# Nanobody substitutions against a cyclophilin TM1367-like protein

The target is a cyclophilin TM1367-like domain-containing protein.

Target sequence: MVETKILIDFEDIGIVECTLSDENNPRTYAAVLSRIPFESRANTWGAEIYFDTPITASIENSKKKVNIGDVAYWPPGKALCLFFGPTLASKGSEPVAASPVNVIGKVTKNIDVLSKVKDGTRLMVRFT

Starting nanobody, numbered sequentially along the chain: QVQLQESGGGLVQAGGSLRLSCAASRSLSNLLLMNWYRQPPGMQRELVATINAEGEAFYADSVKGRFTISRDRARNTVYLQMNSLKPEDTGVYYCNALVFNEERDRTERYWGQGTQVTVSS

Predicted starting complex, target first:
Amino acid sequence: MVETKILIDFEDIGIVECTLSDENNPRTYAAVLSRIPFESRANTWGAEIYFDTPITASIENSKKKVNIGDVAYWPPGKALCLFFGPTLASKGSEPVAASPVNVIGKVTKNIDVLSKVKDGTRLMVRFT
Amino acid sequence: QVQLQESGGGLVQAGGSLRLSCAASRSLSNLLLMNWYRQPPGMQRELVATINAEGEAFYADSVKGRFTISRDRARNTVYLQMNSLKPEDTGVYYCNALVFNEERDRTERYWGQGTQVTVSS
């Protein structure tokens, strides 16, 4: 298992730290790392932040039921997703994706920043 | 370039129904998500319903069981059927499309201009 720390800097709101790993989706993990750093703009979907990326990756070991704090890649939208609570697809408190995602890590610091992020918030993804 | 146009808003008494339409100017072959948002008076816009490319529908808790989102691919139109309307449902309703642009290799978001829904008590 190989781990890499990244930062996501939400302009005027705060910075979250994520720890990515190759444990569950090693090809997606490698693809994501190959395109950092990049800029994007946030979208919200319940307690999920997602944003488009320059990354290309296919469905791998994907799932819809994820955990609070998960960082995942959503192939149809070429997007990274950060889950921090229930989404519109959830039946309870656990996050559920709108369609299957490749989980590649977790938000490890400042997860509370995500609840302040709005549609259109500018962001930067970079290494530490 | 895609244009979205909402229609079907109006004034209705509490307990009534309305059907909103969101017509797209052309076919959305790479549609990822279609959303309905609403903006209550003096408040921020909020997500109401989502339909994904496979036709699965998802709803905010405040409208679950009362609202139904659906898509007519032949007419390039998404609908929001709103039943058992409450004064709290008053606002400007916007449709929003998230589309993957293969030529630019990125997602694009399109908004309609909105349609007013007013629910009187």
């Amino acid at each position: 298992m190989v781990e890499t720390k990244i930062l996501i800097d939400f302009e005027d709101i705060g910075i979250v730290e994520c720890t990515l790993s190759d444990e569950n989706n090693p090809r997606t993990y490698a693809a994501v790392l190959s395109r950092i750093p990049f800029e994007s703009r946030a979208n919200t979907w319940g307690a999920e932040i997602y944003f488009d990326t320059p990354i290309t990756a296919s469905i791998e070991n994907s799932k819809k039921k994820v955990n609070i704090g998960d960082v995942a890649y959503w192939p149809p939208g070429k997007a990274l997703c950060l889950f921090f609570g229930p989404t519109l697809a959830s039946k309870g408190s656990e996050p559920v994706a709108a369609s299957p995602v490749n989980v590649i890590g977790k938000v490890t610091k400042n997860i509370d920043v995500l609840s302040k992020v709005k549609d259109g918030t500018r962001l930067m993804v970079r290494f530490t | 370039q895609v244009q979205l146009q909402e229609s079907g808003g109006g004034l209705v008494q509490a307990g009534g129904s309305l059907r909103l339409s969101c017509a797209a100017s052309r076919s959305l072959s790479n549609l990822l998500l279609m959303n309905w948002y609403r903006q209550p008076p003096g408040m921020q816009r909020e997500l109401v319903a989502t339909i994904n490319a496979e036709g699965e529908a998802f709803y905010a808790d405040s409208v679950k069981g009362r609202f139904t989102i659906s898509r007519d691919r032949a007419r390039n139109t998404v609908y929001l059927q709103m039943n058992s309307l409450k004064p709290e449902d008053t606002g400007v309703y916007y449709c929003n499309a998230l589309v993957f642009n293969e030529e630019r290799d990125r997602t694009e978001r399109y908004w309609g201009q909105g349609t007013q829904v007013t629910v009187s008590s």

All structures and binding outcomes below come from computation, and none has been measured experimentally.

## 1. A53->S

The first candidate carries A53->S in CDR2, and its modelled interface is essentially unchanged. Neither side chain keeps a steady contact with the target, so the added hydroxyl has no evident partner. The starting design remains the template, the best design so far.

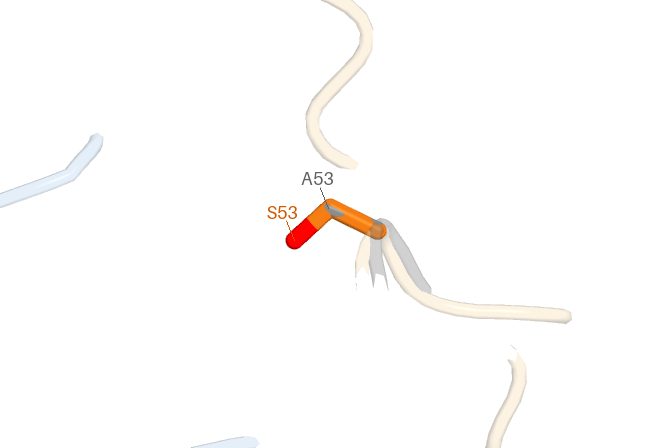
A53->S, with no target residue near enough to draw; close-ups show old side chains in gray, new ones in orange and target residues in blue. Throughout, dashed lines are the polar contacts of just the one model drawn; the discussion ignores those that don't recur across predictions.

## 2. Y59->N

With Y59->N in CDR2, predicted binding stays about level. Tyrosine and asparagine both only graze target L88, suggesting that the ring contributes little. The substitution is not kept.

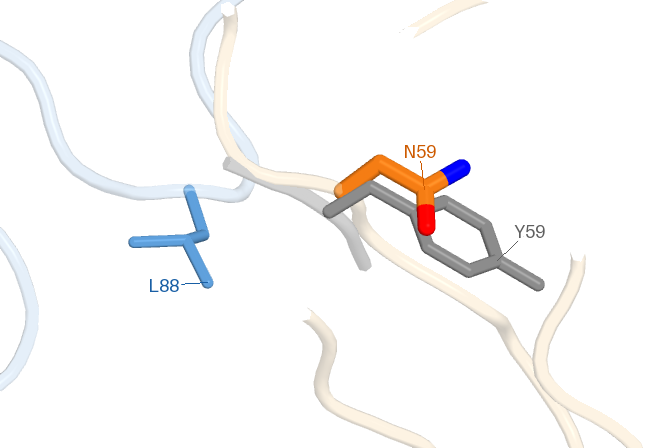
Y59->N beside target L88.

## 3. F58->L

F58->L in CDR2 makes the modelled interface deteriorate sharply, and the template stands. The phenylalanine lies against target W45, L88, A89 and A98, whereas the leucine candidate has no reliable pose. Leucine is also hydrophobic, but probably cannot cover this patch as a broad, flat ring does.

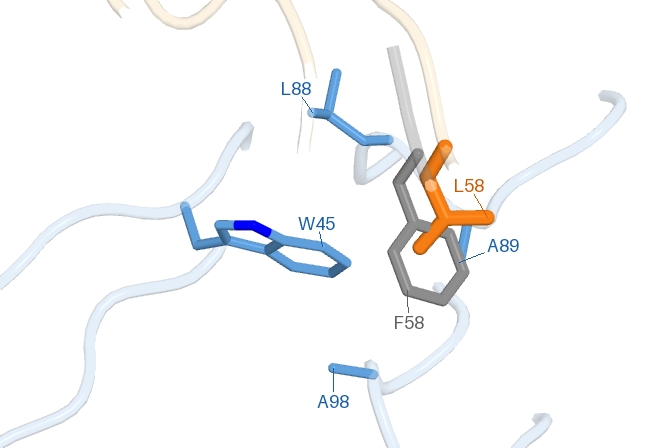
F58->L with target W45, L88, A89 and A98.

## 4. D105->G

The candidate with D105->G in CDR3 is predicted to bind far more weakly and is discarded. The aspartate rests against target K78 and forms a salt bridge with it, while the glycine version cannot be placed with confidence. Losing the charge pair is a plausible cause, though glycine may also loosen the loop.

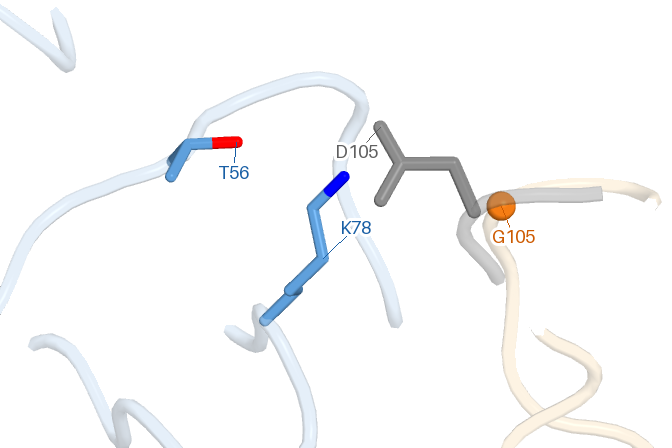
D105->G near target T56 and K78.

## 5. L98->V

L98->V in CDR3 weakens predicted binding, so leucine stays. It sits against the rings of target Y50 and W74. The valine candidate has no dependable pose, perhaps because the shorter side chain falls short of this aromatic surface.

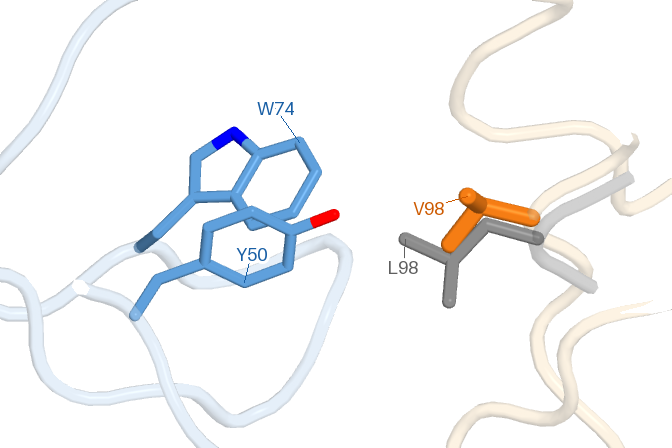
L98->V with target Y50 and W74.

## 6. R109->H

After R109->H in CDR3, the modelled interface improves greatly, and this candidate becomes the template. Arginine both hydrogen-bonds to target N43 and packs against it; histidine keeps only the hydrogen bond. Nearby, binder T107 gains a backbone hydrogen bond to target D52. The more compact side chain may let the loop settle better against the target.

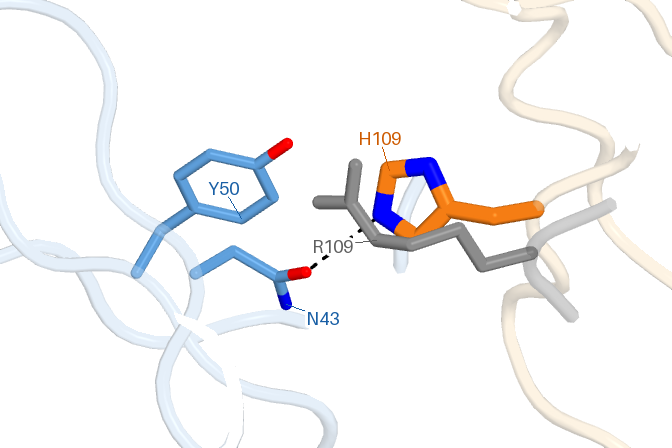
R109->H with target N43 and Y50.

## 7. T50->Y

Predicted binding is much weaker with T50->Y in CDR2, which is rejected. Threonine hydrogen-bonds to target W45 and nestles against it, while the tyrosine candidate yields no trustworthy pose. Tyrosine retains a hydroxyl, but its ring is probably too bulky for this site.

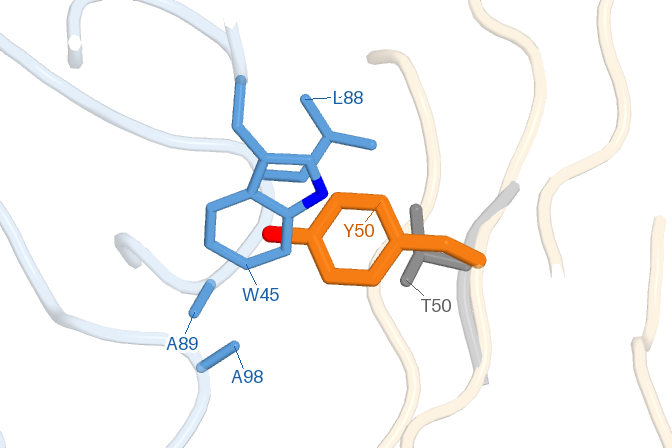
T50->Y, laid onto the earlier design's pose, with target W45, L88, A89 and A98.

## 8. F100->L

The candidate bearing F100->L in CDR3 is predicted to bind more tightly and takes over as the template. Phenylalanine lies against target G77 and K78, whereas leucine only brushes target P76 and K78. These lighter contacts do not explain the gain, although they suggest that a ring is unnecessary here.

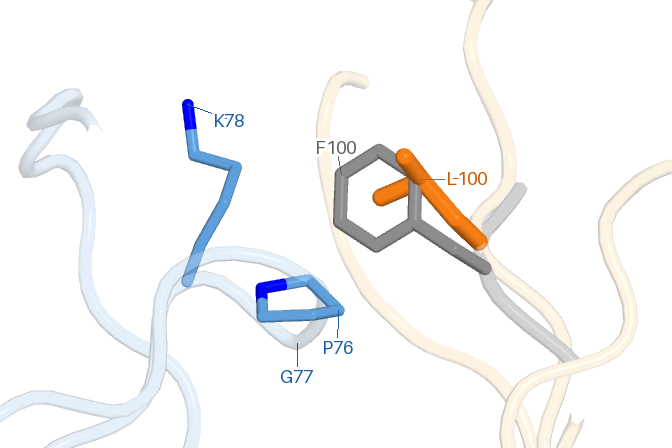
F100->L with target P76, G77 and K78.

## 9. N30->G

N30->G in CDR1 leaves the modelled interface about as good as before and is not carried forward. Neither residue touches the target consistently. A salt bridge appears between binder R106 and target D52, without a clear overall benefit.

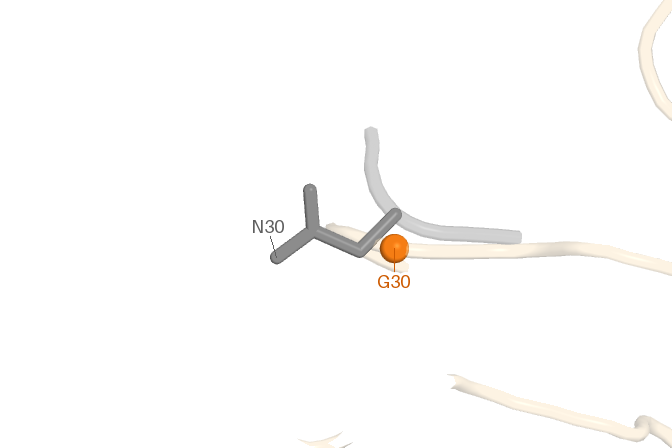
N30->G, with no target residue close enough to show.

## 10. R106->I

The modelled interface deteriorates with R106->I in CDR3, so the template keeps its arginine. Both residues make only marginal contact with target D52, and the contacts alone do not account for the loss. One possibility is that a positive charge suits the neighborhood of this aspartate better than a hydrocarbon does.

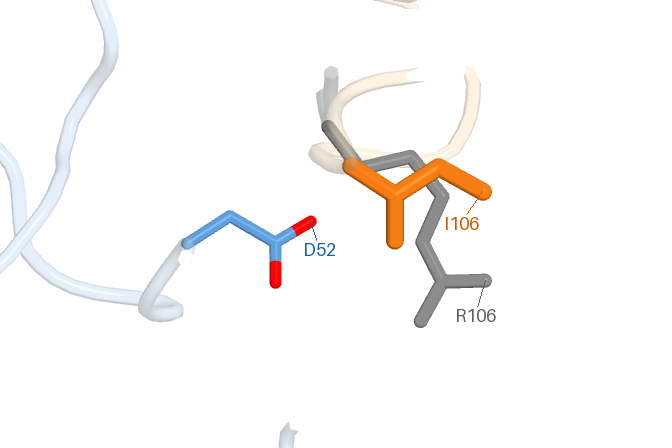
R106->I beside target D52.

## 11. L32->I

L32->I in CDR1 gives a candidate predicted to bind more weakly, and it is dropped. Isoleucine retains leucine's packing on target W74 and P76 and also reaches target G77. Elsewhere, binder N52 loses its hydrogen bond to the backbone of target A98, binder D105 its packing on target K78, and binder T107 its hydrogen bond to target D52. The altered shape may shift the pose at the expense of these more distant contacts.

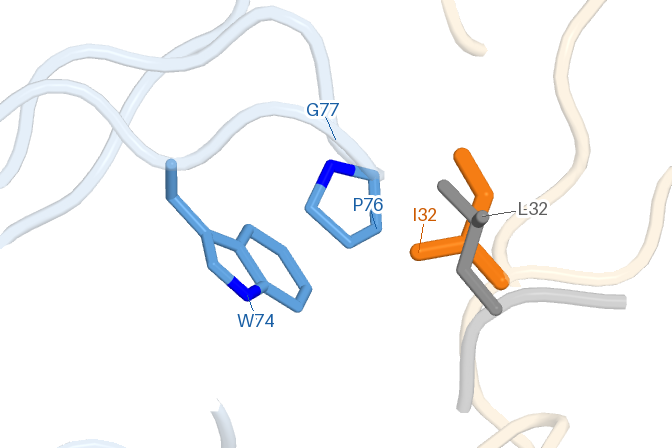
L32->I with target W74, P76 and G77.

## 12. N52->L

N52->L in CDR2 produces a large improvement in the modelled interface and is adopted into the template. Asparagine's hydrogen bond to the backbone of target A98 gives way to leucine packing on the same residue. Binder L32 now reaches target G77 and binder R106 forms a salt bridge with target D52, while binder L33 loses its packing on target W74. Nonpolar contact seems to suit this alanine, possibly because burying leucine avoids the cost of stripping water from an amide.

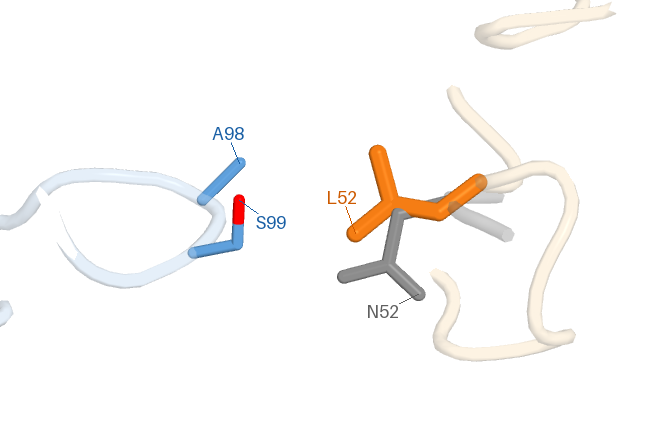
N52->L with target A98 and S99.

## 13. F58->K

With F58->K in CDR2, the candidate is predicted to bind far more weakly, and the template is unchanged. The ring's contacts with target W45, L88, A89 and A98 are replaced by an uncertain pose. A charged, flexible lysine is a poor chemical match for this patch, and together with the leucine result it points to a need for aromatic shape.

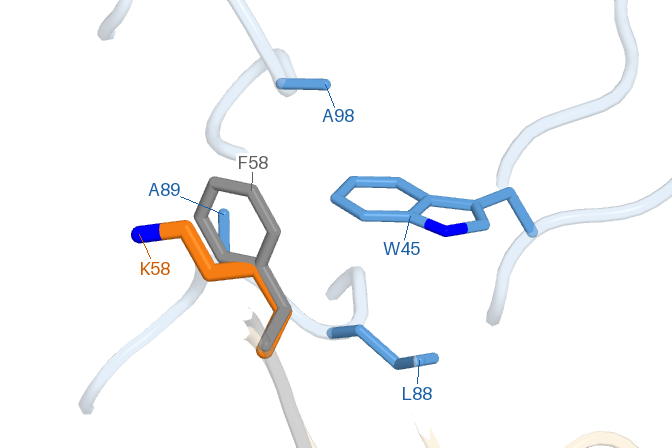
F58->K with target W45, L88, A89 and A98.

## 14. L32->M

Predicted binding weakens with L32->M in CDR1, which is set aside. Leucine covers target W74, P76 and G77, while methionine keeps W74 and G77 but misses the proline. That loss may contribute, although isoleucine retains the proline contact and also fares poorly.

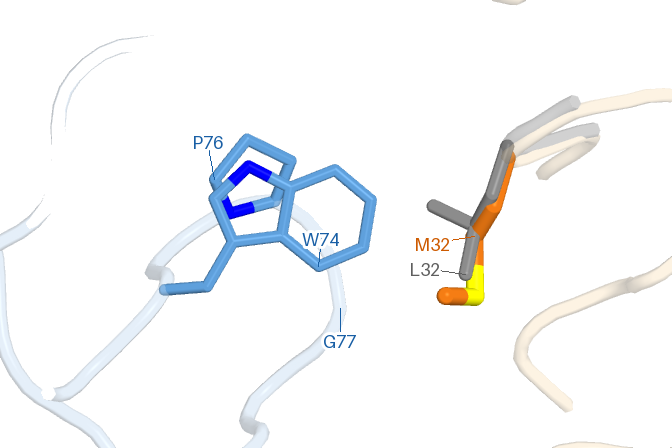
L32->M with target W74, P76 and G77.

## 15. Y59->L

Y59->L in CDR2 has little effect on the modelled interface, and tyrosine is retained. Leucine, like tyrosine, merely skims target L88. Aromatic, polar and aliphatic residues perform similarly here, as expected of a peripheral position.

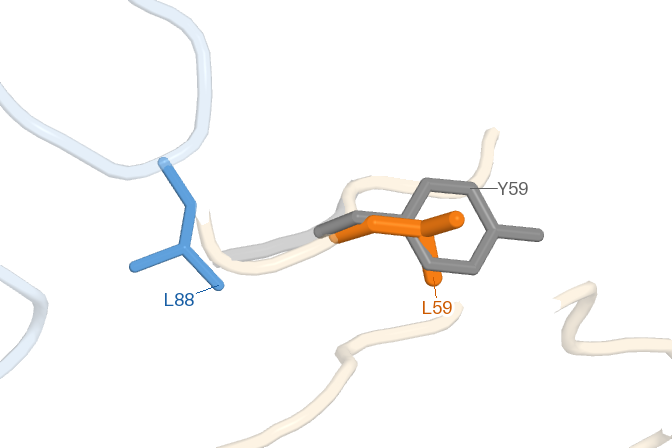
Y59->L beside target L88.

## 16. E56->W

The candidate with E56->W in CDR2 is predicted to bind about as tightly as the template, which stays in place. Glutamate's salt bridge to target K64 is exchanged for glancing tryptophan contacts with target K64 and A98. Either the bridge is worth little or the new contacts offset its loss.

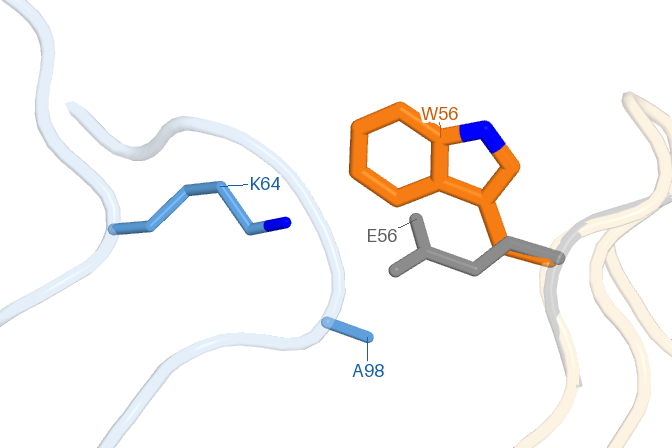
E56->W with target K64 and A98.

## 17. H109->R

H109->R restores the original CDR3 residue, and the modelled interface deteriorates, so histidine is kept. Arginine preserves the hydrogen bond to target N43 and adds one to target Y50, but binder framework residue L47 loses its packing on target W45. Histidine is thus favored in both backgrounds, perhaps because the longer arginine disturbs how the nanobody sits.

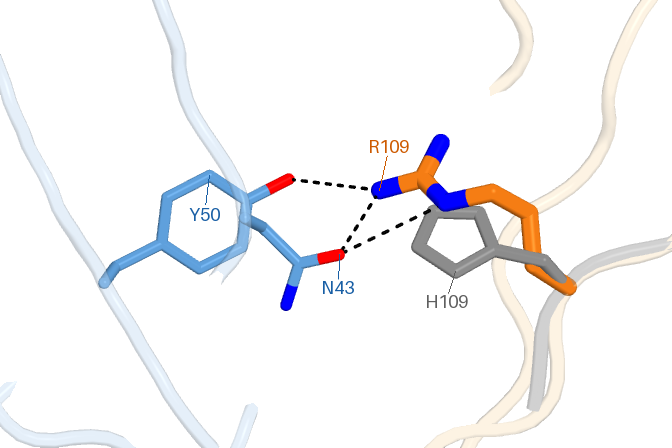
H109->R with target N43 and Y50.

## 18. L32->T

Predicted binding barely moves with L32->T in CDR1, and the substitution is not adopted. Threonine keeps the packing on target W74 and P76, loses G77 and hydrogen-bonds to the backbone of P76. Binder L33 regains target W74, and binder R106 packs against target D52 and T53. However, binder L98 loses target Y50, and binder T107 loses both its hydrogen bond and its packing with target D52. These changes appear to cancel.

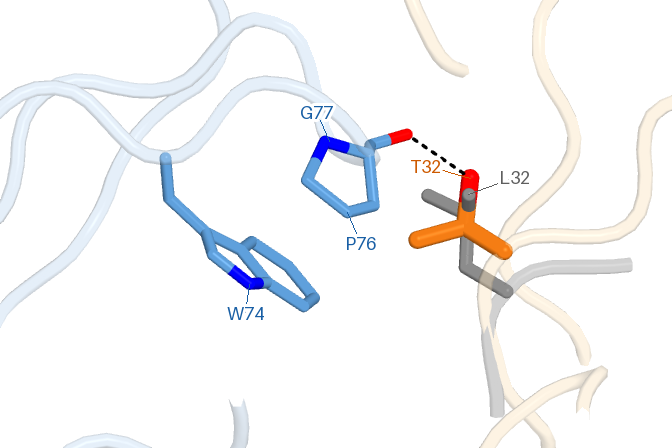
L32->T with target W74, P76 and G77.

## Final design and target preferences

The best design is candidate 12, which combines R109->H, F100->L and N52->L. It is predicted to bind far more tightly than the starting nanobody, and its interface is modelled with confidence.

Final sequence: QVQLQESGGGLVQAGGSLRLSCAASRSLSNLLLMNWYRQPPGMQRELVATILAEGEAFYADSVKGRFTISRDRARNTVYLQMNSLKPEDTGVYYCNALVLNEERDRTEHYWGQGTQVTVSS

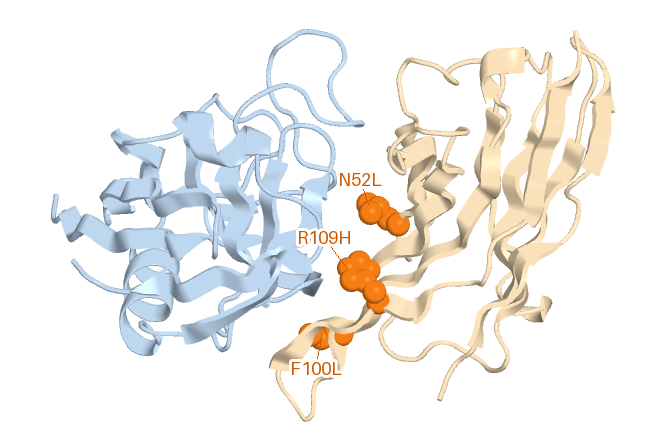
The final complex, with the target in pale blue, the binder in pale orange and the side chains that differ from the start as orange spheres.

Around target W45, L88, A89 and A98, the predictions favor close nonpolar packing: an aromatic ring at binder position 58, leucine at 52 and a small threonine at 50 that also hydrogen-bonds to W45. Binder L47 joins this patch but is untested. Along target Y50, W74, P76, G77 and K78, they favor leucine at binder positions 32, 98 and 100, with threonine a comparable alternative at 32.

The preferred polar pairings are binder D105 with target K78, binder H109 with target N43, and binder R106 with target D52. The untested binder T107 also hydrogen-bonds to that aspartate. Binder positions 30, 53, 56 and 59 tolerate the substitutions tried but gain nothing clear from them.

The predictions argue against removing the ring at binder position 58, adding bulk at 50, shortening 98, removing the charge at 105 or 106, and placing isoleucine or methionine at 32. An extra local contact is not enough to recommend a substitution, as it can come with losses elsewhere in the modelled interface.